The target was a WXG100 family type VII secretion target from Mycobacterium.

Target sequence: MSSIKLTPEQLRAEQRIALNNIERVQAIAASIANKAQGIVGSWDGPARIAAQKSIAEIADGLNKVSTNQIVIADWLGKLASERQDIV

Starting binder sequence: SSEEDLDDRVERIVVLIRRNAEGVIDPFEDVDDALEFLKEIVKAQIEAAEDDDDEDDDEVEEALELLEDLEKAIAIVRETYERTLKLLDLLSN

All structures and effects on binding were computed rather than measured.

## Mutant 1

L35V, E59D and L70R altered both binder helices. Leu35, in the first, lay against target Ile58; in the second, Glu59 grazed target Ser42 and Leu70 met target Ile32. Given these swaps, the binder was predicted to bind far worse than the starting design, which remained the running best. Val35 kept its partner and Asp59 hydrogen-bonded to target Ser42, but Arg70 turned toward target Ile58. Placing a charge against hydrophobic surface may have been costly.

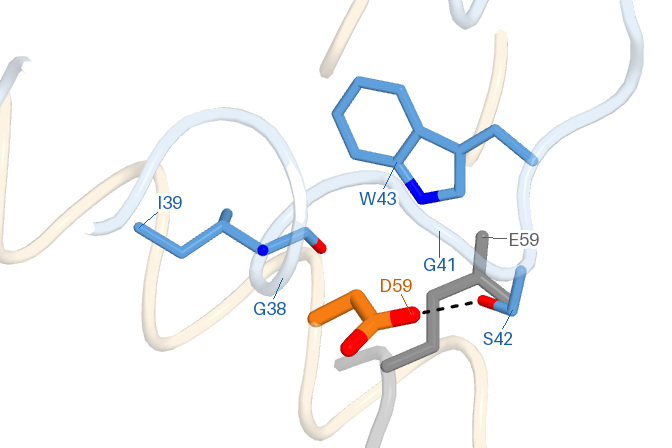
E59D near target Ile39, Ser42 and Trp43, with the old binder laid onto the new pose (old side chain gray, new orange, target residues blue). Here and below, any dashes link polar atoms that lie close in one sampled model; a bond that most other predictions lack is treated as absent in the text.

## Mutant 2

Q45Y, I76M and T84N replaced a glutamine on target Trp43, an isoleucine against target Arg24, Val25 and Ile28, and a threonine hydrogen-bonded to target Gln69. Predicted affinity was conserved, and the swaps were set aside. Tyr45 added target Ile39, Met76 lost only target Val25, and Asn84 bonded to target Asn68 and Gln69. Each apparently preserved its predecessor's main role.

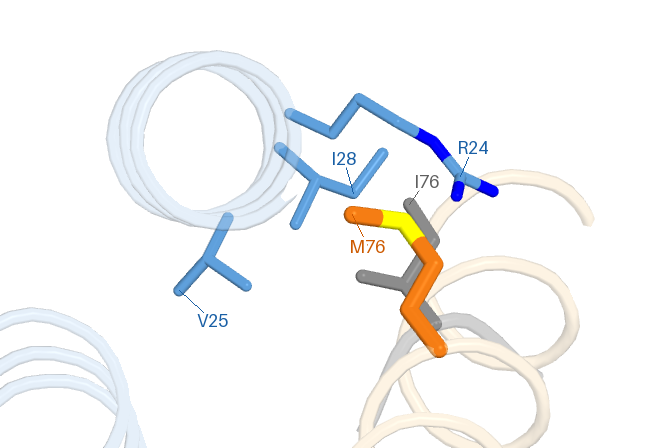
I76M beside target Arg24, Val25 and Ile28.

## Mutant 3

Before I41V, R83D and L90G, binder Ile41 touched target Trp43, Ala50 and Ala51, Arg83 formed a salt bridge with target Glu14, and Leu90 met target Leu6. The swaps were expected to leave binding as it was. Val41 stayed on target Trp43, but Asp83 faced a like charge and Gly90 lost contact. The contacts did not explain this tolerance.

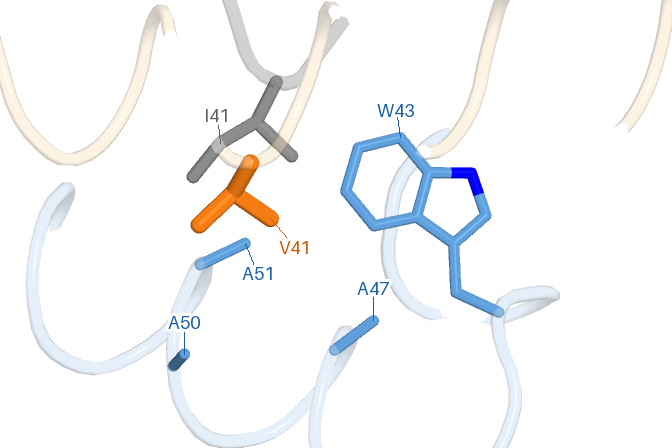
I41V among target Trp43, Ala47, Ala50 and Ala51.

## Mutant 4

V24T, P27N and T80Q changed residues resting, respectively, on target Asn68, on Lys64, and on Asn21 and Gln69. The computed verdict was neutral. Binder Thr24 and Gln80 gained hydrogen bonds to target Asn68 and Asn21, respectively, which perhaps only repaid the cost of stripping water from the polar groups.

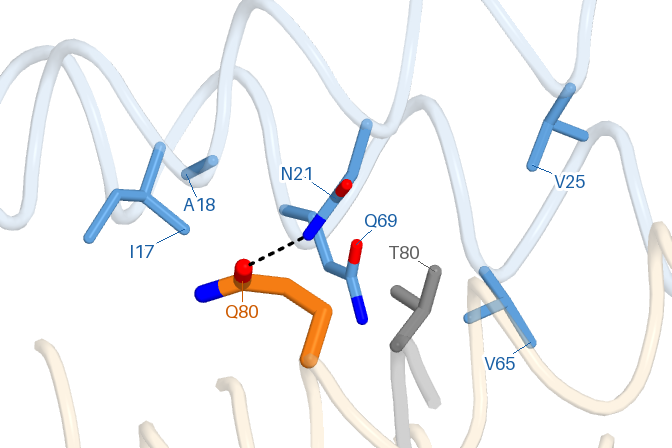
T80Q near target Ala18, Asn21 and Gln69.

## Mutant 5

V10L, D69I and T80M replaced a valine on target Leu79, an aspartate bonded to target Ser31 and Lys35, and a threonine against target Asn21 and Gln69. With these swaps the binder was predicted to bind better, and it became the running best.

Leu10 reached target Glu82 and Arg83 as well as Leu79, and Met80 added target Val25. Ile69 lay against target Ile28, Ser31, Ile32 and Lys35, while binder Glu65 took over the salt bridge to that lysine. Broader hydrophobic coverage probably helped, although no swap was tested alone.

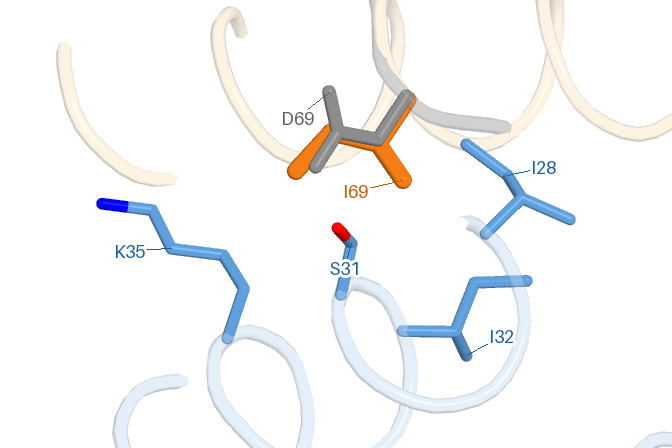
D69I against target Ile28, Ser31, Ile32 and Lys35.

## Mutant 6

L16A, P27Y and L38K fell along the first helix, where Leu16 touched target Trp75, Pro27 grazed target Val65, and Leu38 met target Ala51, Ser54 and Ile58. Predicted affinity was compromised relative to the running best. Ala16 kept its partner and Tyr27 gained contacts, but Lys38 lay against target Ile55 and Ile58, nonpolar neighbors that probably suited its charge poorly.

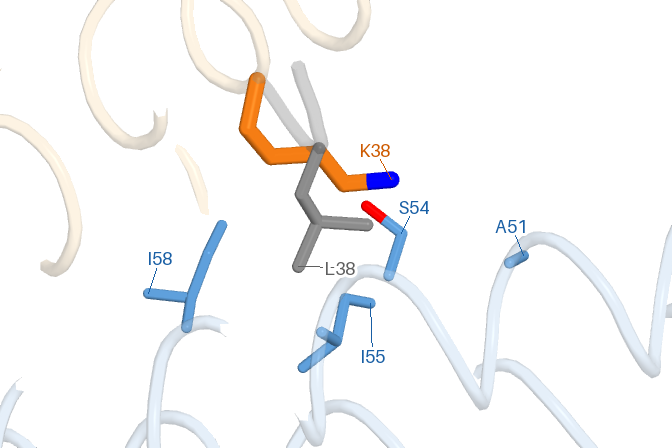
L38K near target Ala51, Ser54, Ile55 and Ile58.

## Mutant 7

V24H, I76W and T84Q enlarged the valine on target Val65 and Asn68, the isoleucine on target Arg24, Val25 and Ile28, and the threonine bonded to target Gln69. The swaps were expected to weaken binding. The binder shifted: His24 and Gln84 made only glancing contact, the bond to target Gln69 disappeared, and Trp76 retained target Arg24 and Ile28. The larger side chains may not have fitted the original arrangement.

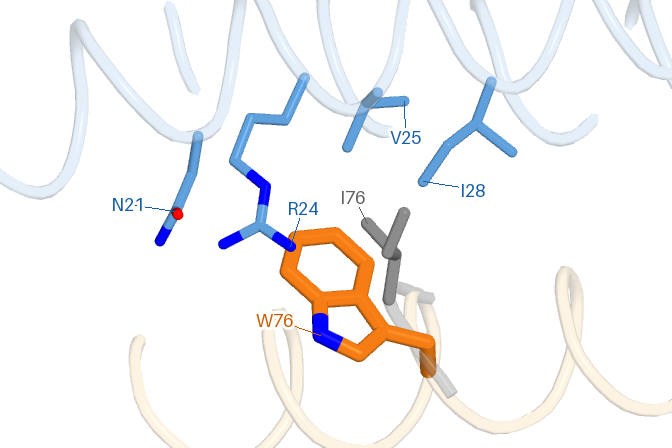
I76W beside target Asn21, Arg24, Val25 and Ile28.

## Mutant 8

A21L, V42I and L87F changed an alanine just reaching target Asn68 and Ile72, a valine on target Trp43, and a leucine on target Leu76. The predicted effect was neutral. Leu21 settled on target Ile72 and Phe87 added target Leu6 and Glu14, but contacts lost at binder positions 24, 69 and 76 possibly offset these gains.

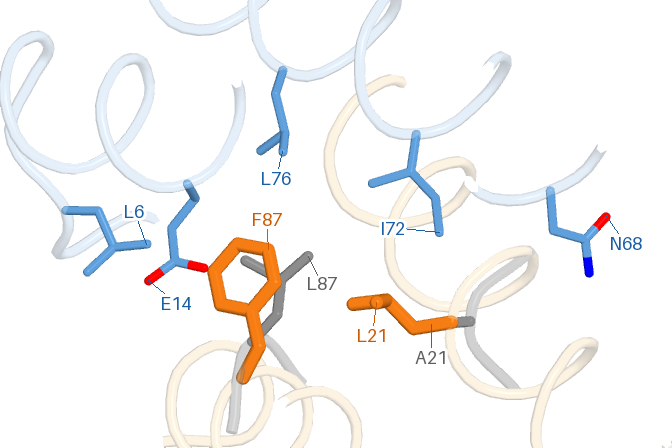
L87F and A21L with target Leu6, Glu14, Asn68, Ile72 and Leu76.

## Mutant 9

I41L and Q45S altered two residues on target Trp43, and R83N removed the arginine paired with target Glu14. So modified, the binder was predicted to bind much as before. Leu41 and Ser45 both retained the tryptophan, and binder Lys86 picked up the salt bridge, which may have compensated for the arginine.

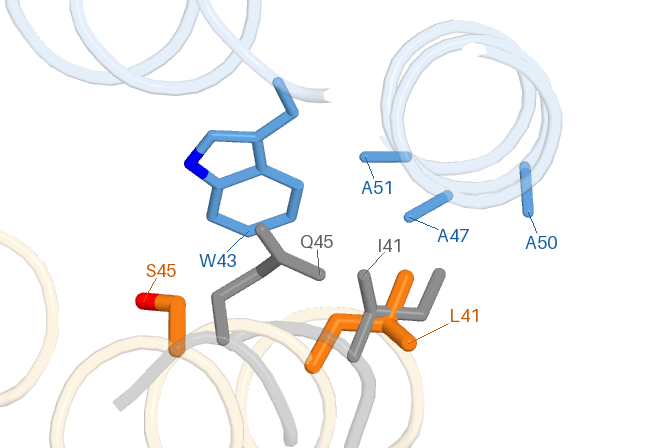
I41L and Q45S around target Trp43, Ala47, Ala50 and Ala51.

## Mutant 10

I17V, L35E and I41Y affected first-helix residues lying, respectively, on target Trp75 and Leu76, on Ile58, and on Trp43, Ala50 and Ala51. Predicted affinity was severely compromised. The binder moved, leaving Val17 on target Ile72, Tyr41 on target Ala47, and Glu35 without a stable partner. Changing size or charge at three hydrophobic sites probably disrupted the helix's fit.

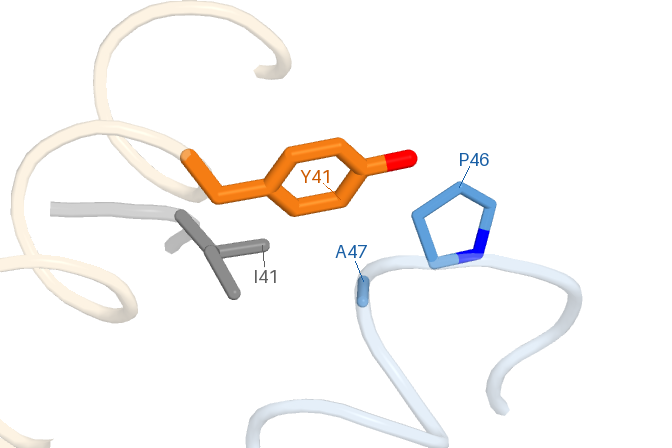
I41Y near target Pro46 and Ala47, with the old binder laid onto the new pose.

## Mutant 11

L38F, R83N and T84N replaced the leucine on target Ala51, Ser54 and Ile58, the arginine on target Glu14 and Ile17, and the threonine bonded to target Gln69. The swaps were expected to improve binding, and all three were carried into the running best.

Phe38 kept the leucine's partners and added target Ala36, Val40 and Ile55. Asn83 stayed on target Ile17, and Asn84 preserved the hydrogen bond. Both asparagines had appeared in neutral mutants, so better filling of a largely hydrophobic pocket was a plausible explanation, although L38F was never isolated.

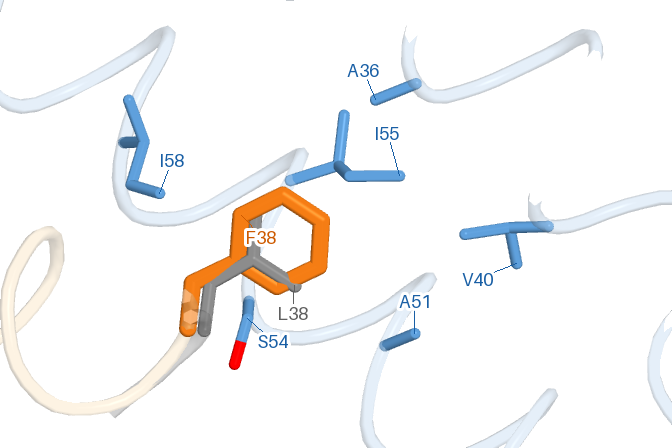
L38F among target Ala36, Val40, Ala51, Ser54, Ile55 and Ile58.

## Mutant 12

Before N20E, V24T and F28Y, binder Asn20 met target Asn68 and Ile72, Val24 met target Val65 and Asn68, and Phe28 met target Val65 and Gln69. The computed verdict was unfavorable. Glu20 and Tyr28 both added hydrogen bonds to target Asn68, while Thr24 lost target Val65. The new bonds may not have paid for burying more polar groups.

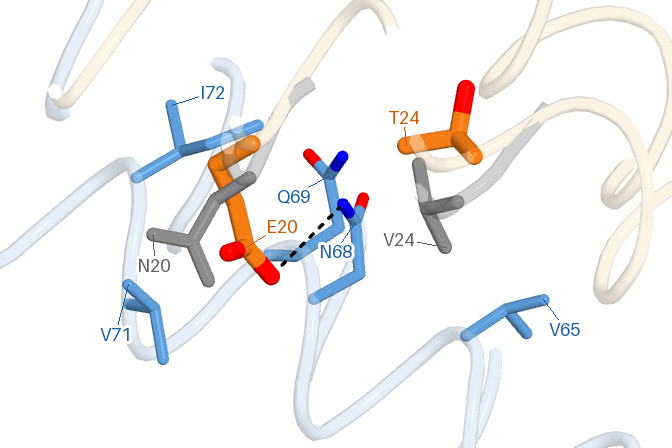
N20E and V24T near target Val65, Asn68, Val71 and Ile72.

## Mutant 13

L16V, E59Q and E65D changed the leucine on target Trp75, a glutamate grazing target Ser42, and the glutamate paired with target Lys35. Given these swaps, the binder was predicted to bind no differently. Val16 and Asp65 kept their partners, and Gln59 had no lasting contact, so little of importance seemed to have changed.

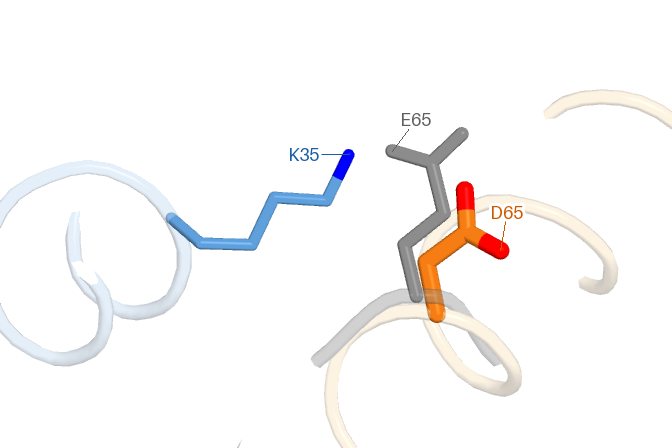
E65D beside target Lys35.

## Mutant 14

E11Q, L16F and I76A replaced a glutamate skimming target Met1 and Ser3, the leucine on target Trp75, and the isoleucine on target Arg24, Val25 and Ile28. Modelled affinity was reduced. Gln11 settled on target Met1 and Phe16 added target Val71, but Ala76 retained only target Arg24. Binder Ile69 also lost target Ile28, suggesting that this hydrophobic patch was left poorly covered.

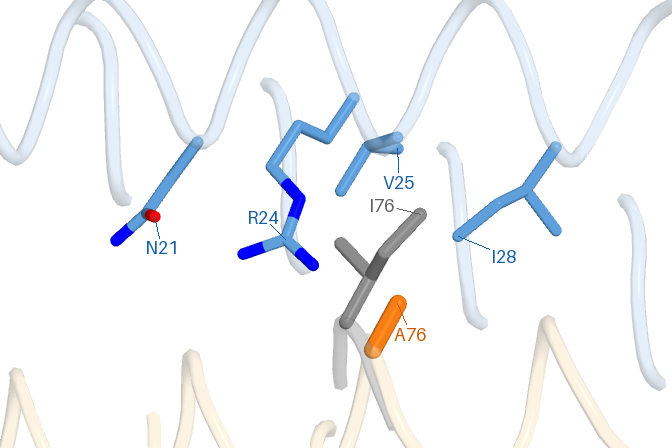
I76A beside target Asn21, Arg24, Val25 and Ile28.

## Mutant 15

L10E and I13Y altered two residues on target Leu79, and I41M one on target Trp43, Ala50 and Ala51. They were expected to leave binding unchanged. Glu10 formed salt bridges with target Lys5 and Arg83, Tyr13 added target Lys78 and Glu82, and Met41 kept the same partners. Competition from water may have limited the value of the new charge pairs.

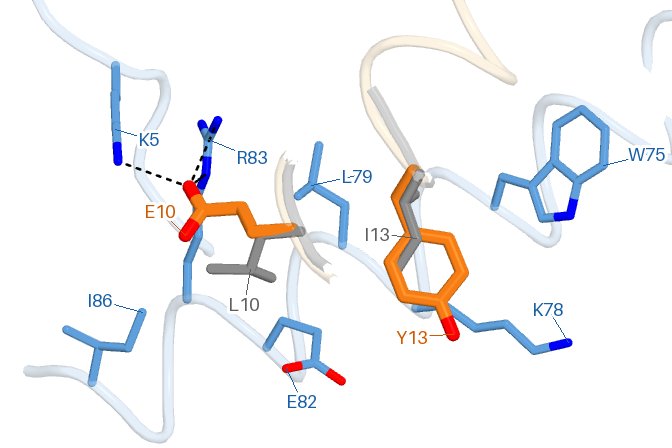
L10E and I13Y with target Lys5, Trp75, Lys78, Leu79, Glu82 and Arg83.

## Mutant 16

V14F, L70Y and I76Y put aromatic rings in place of the valine on target Ile4 and Leu79, the leucine on target Ile32, and the isoleucine on target Arg24, Val25 and Ile28. The prediction was strongly unfavorable. Tyr70 added target Ile55 and Ile58 and Tyr76 bonded to target Arg24, but Phe14 lost contact, and binder Ile17 and Asn20 also lost partners. The combined bulk may have pried part of the first helix away.

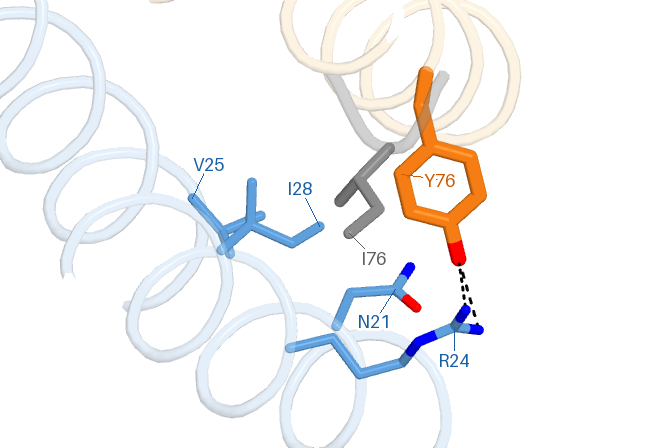
I76Y beside target Asn21, Arg24, Val25 and Ile28.

## Mutant 17

E36Q, Q45S and I76T changed a glutamate with no stable target partner, the glutamine on target Trp43, and the isoleucine on target Arg24, Val25 and Ile28. With them, the binder was predicted to bind worse. Gln36 remained free and Ser45 kept its partner, whereas Thr76 lost target Val25 and binder Ile69 lost target Ile28 and Ile32. Thinner hydrophobic coverage was again a plausible cause.

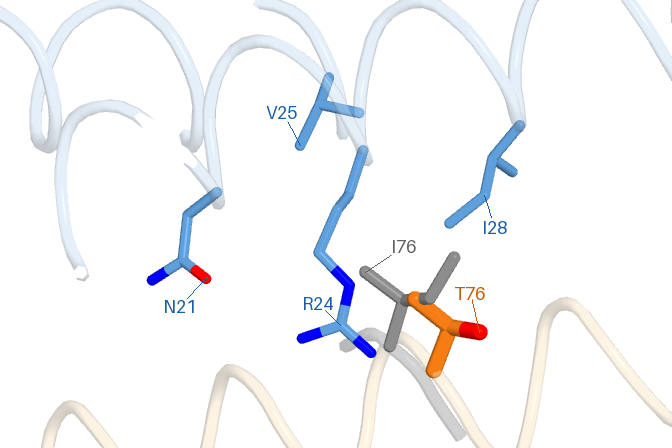
I76T beside target Asn21, Arg24, Val25 and Ile28.

## The final design

Mutant 11 was the best overall and was predicted to bind far better than the starting design. It carried V10L, L38F, D69I, T80M, R83N and T84N.

Final binder sequence: SSEEDLDDRLERIVVLIRRNAEGVIDPFEDVDDALEFFKEIVKAQIEAAEDDDDEDDDEVEEALELLEILEKAIAIVREMYENNLKLLDLLSN

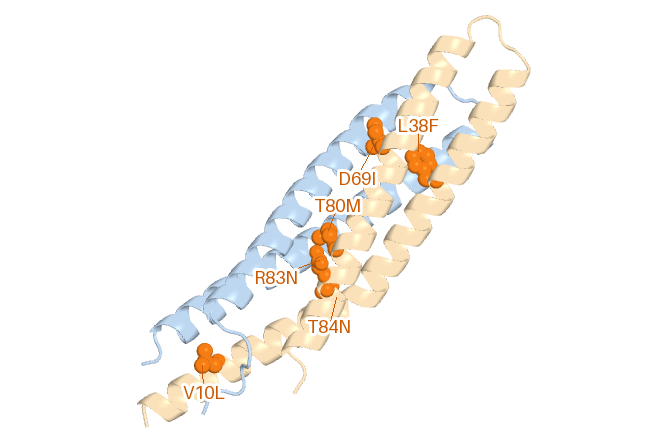
The final complex, with the target pale blue, the binder pale orange and side chains differing from the start as orange spheres.

Because swaps came in groups, preferences at single positions remained inferences. The predictions favored a continuous hydrophobic face across both binder helices. On the first, aliphatic residues at 10, 13, 14 and 17 covered the surface around target Trp75 and Leu79, Val24 and Phe28 covered target Val65, and Leu35 and a large aromatic at 38 met target Ile58. On the second, medium-sized nonpolar residues at 69, 70, 76 and 80 covered target Val25, Ile28 and Ile32. Position 76 accepted isoleucine or methionine, and position 41 accepted those, valine or leucine.

Among polar contacts, the predictions favored keeping threonine or asparagine at 84 to bond with target Gln69, while either acidic residue at 65 paired with target Lys35. Binder positions 10, 45 and 83 were permissive. Less favored designs carried charges at 35, 38 or 70, aromatic bulk at 14, 24, 41, 70 or 76, a small residue at 76, or added polarity across 20, 24 and 28. Extra hydrogen bonds and salt bridges brought no reliable predicted gain, whereas both improvements came with broader hydrophobic packing.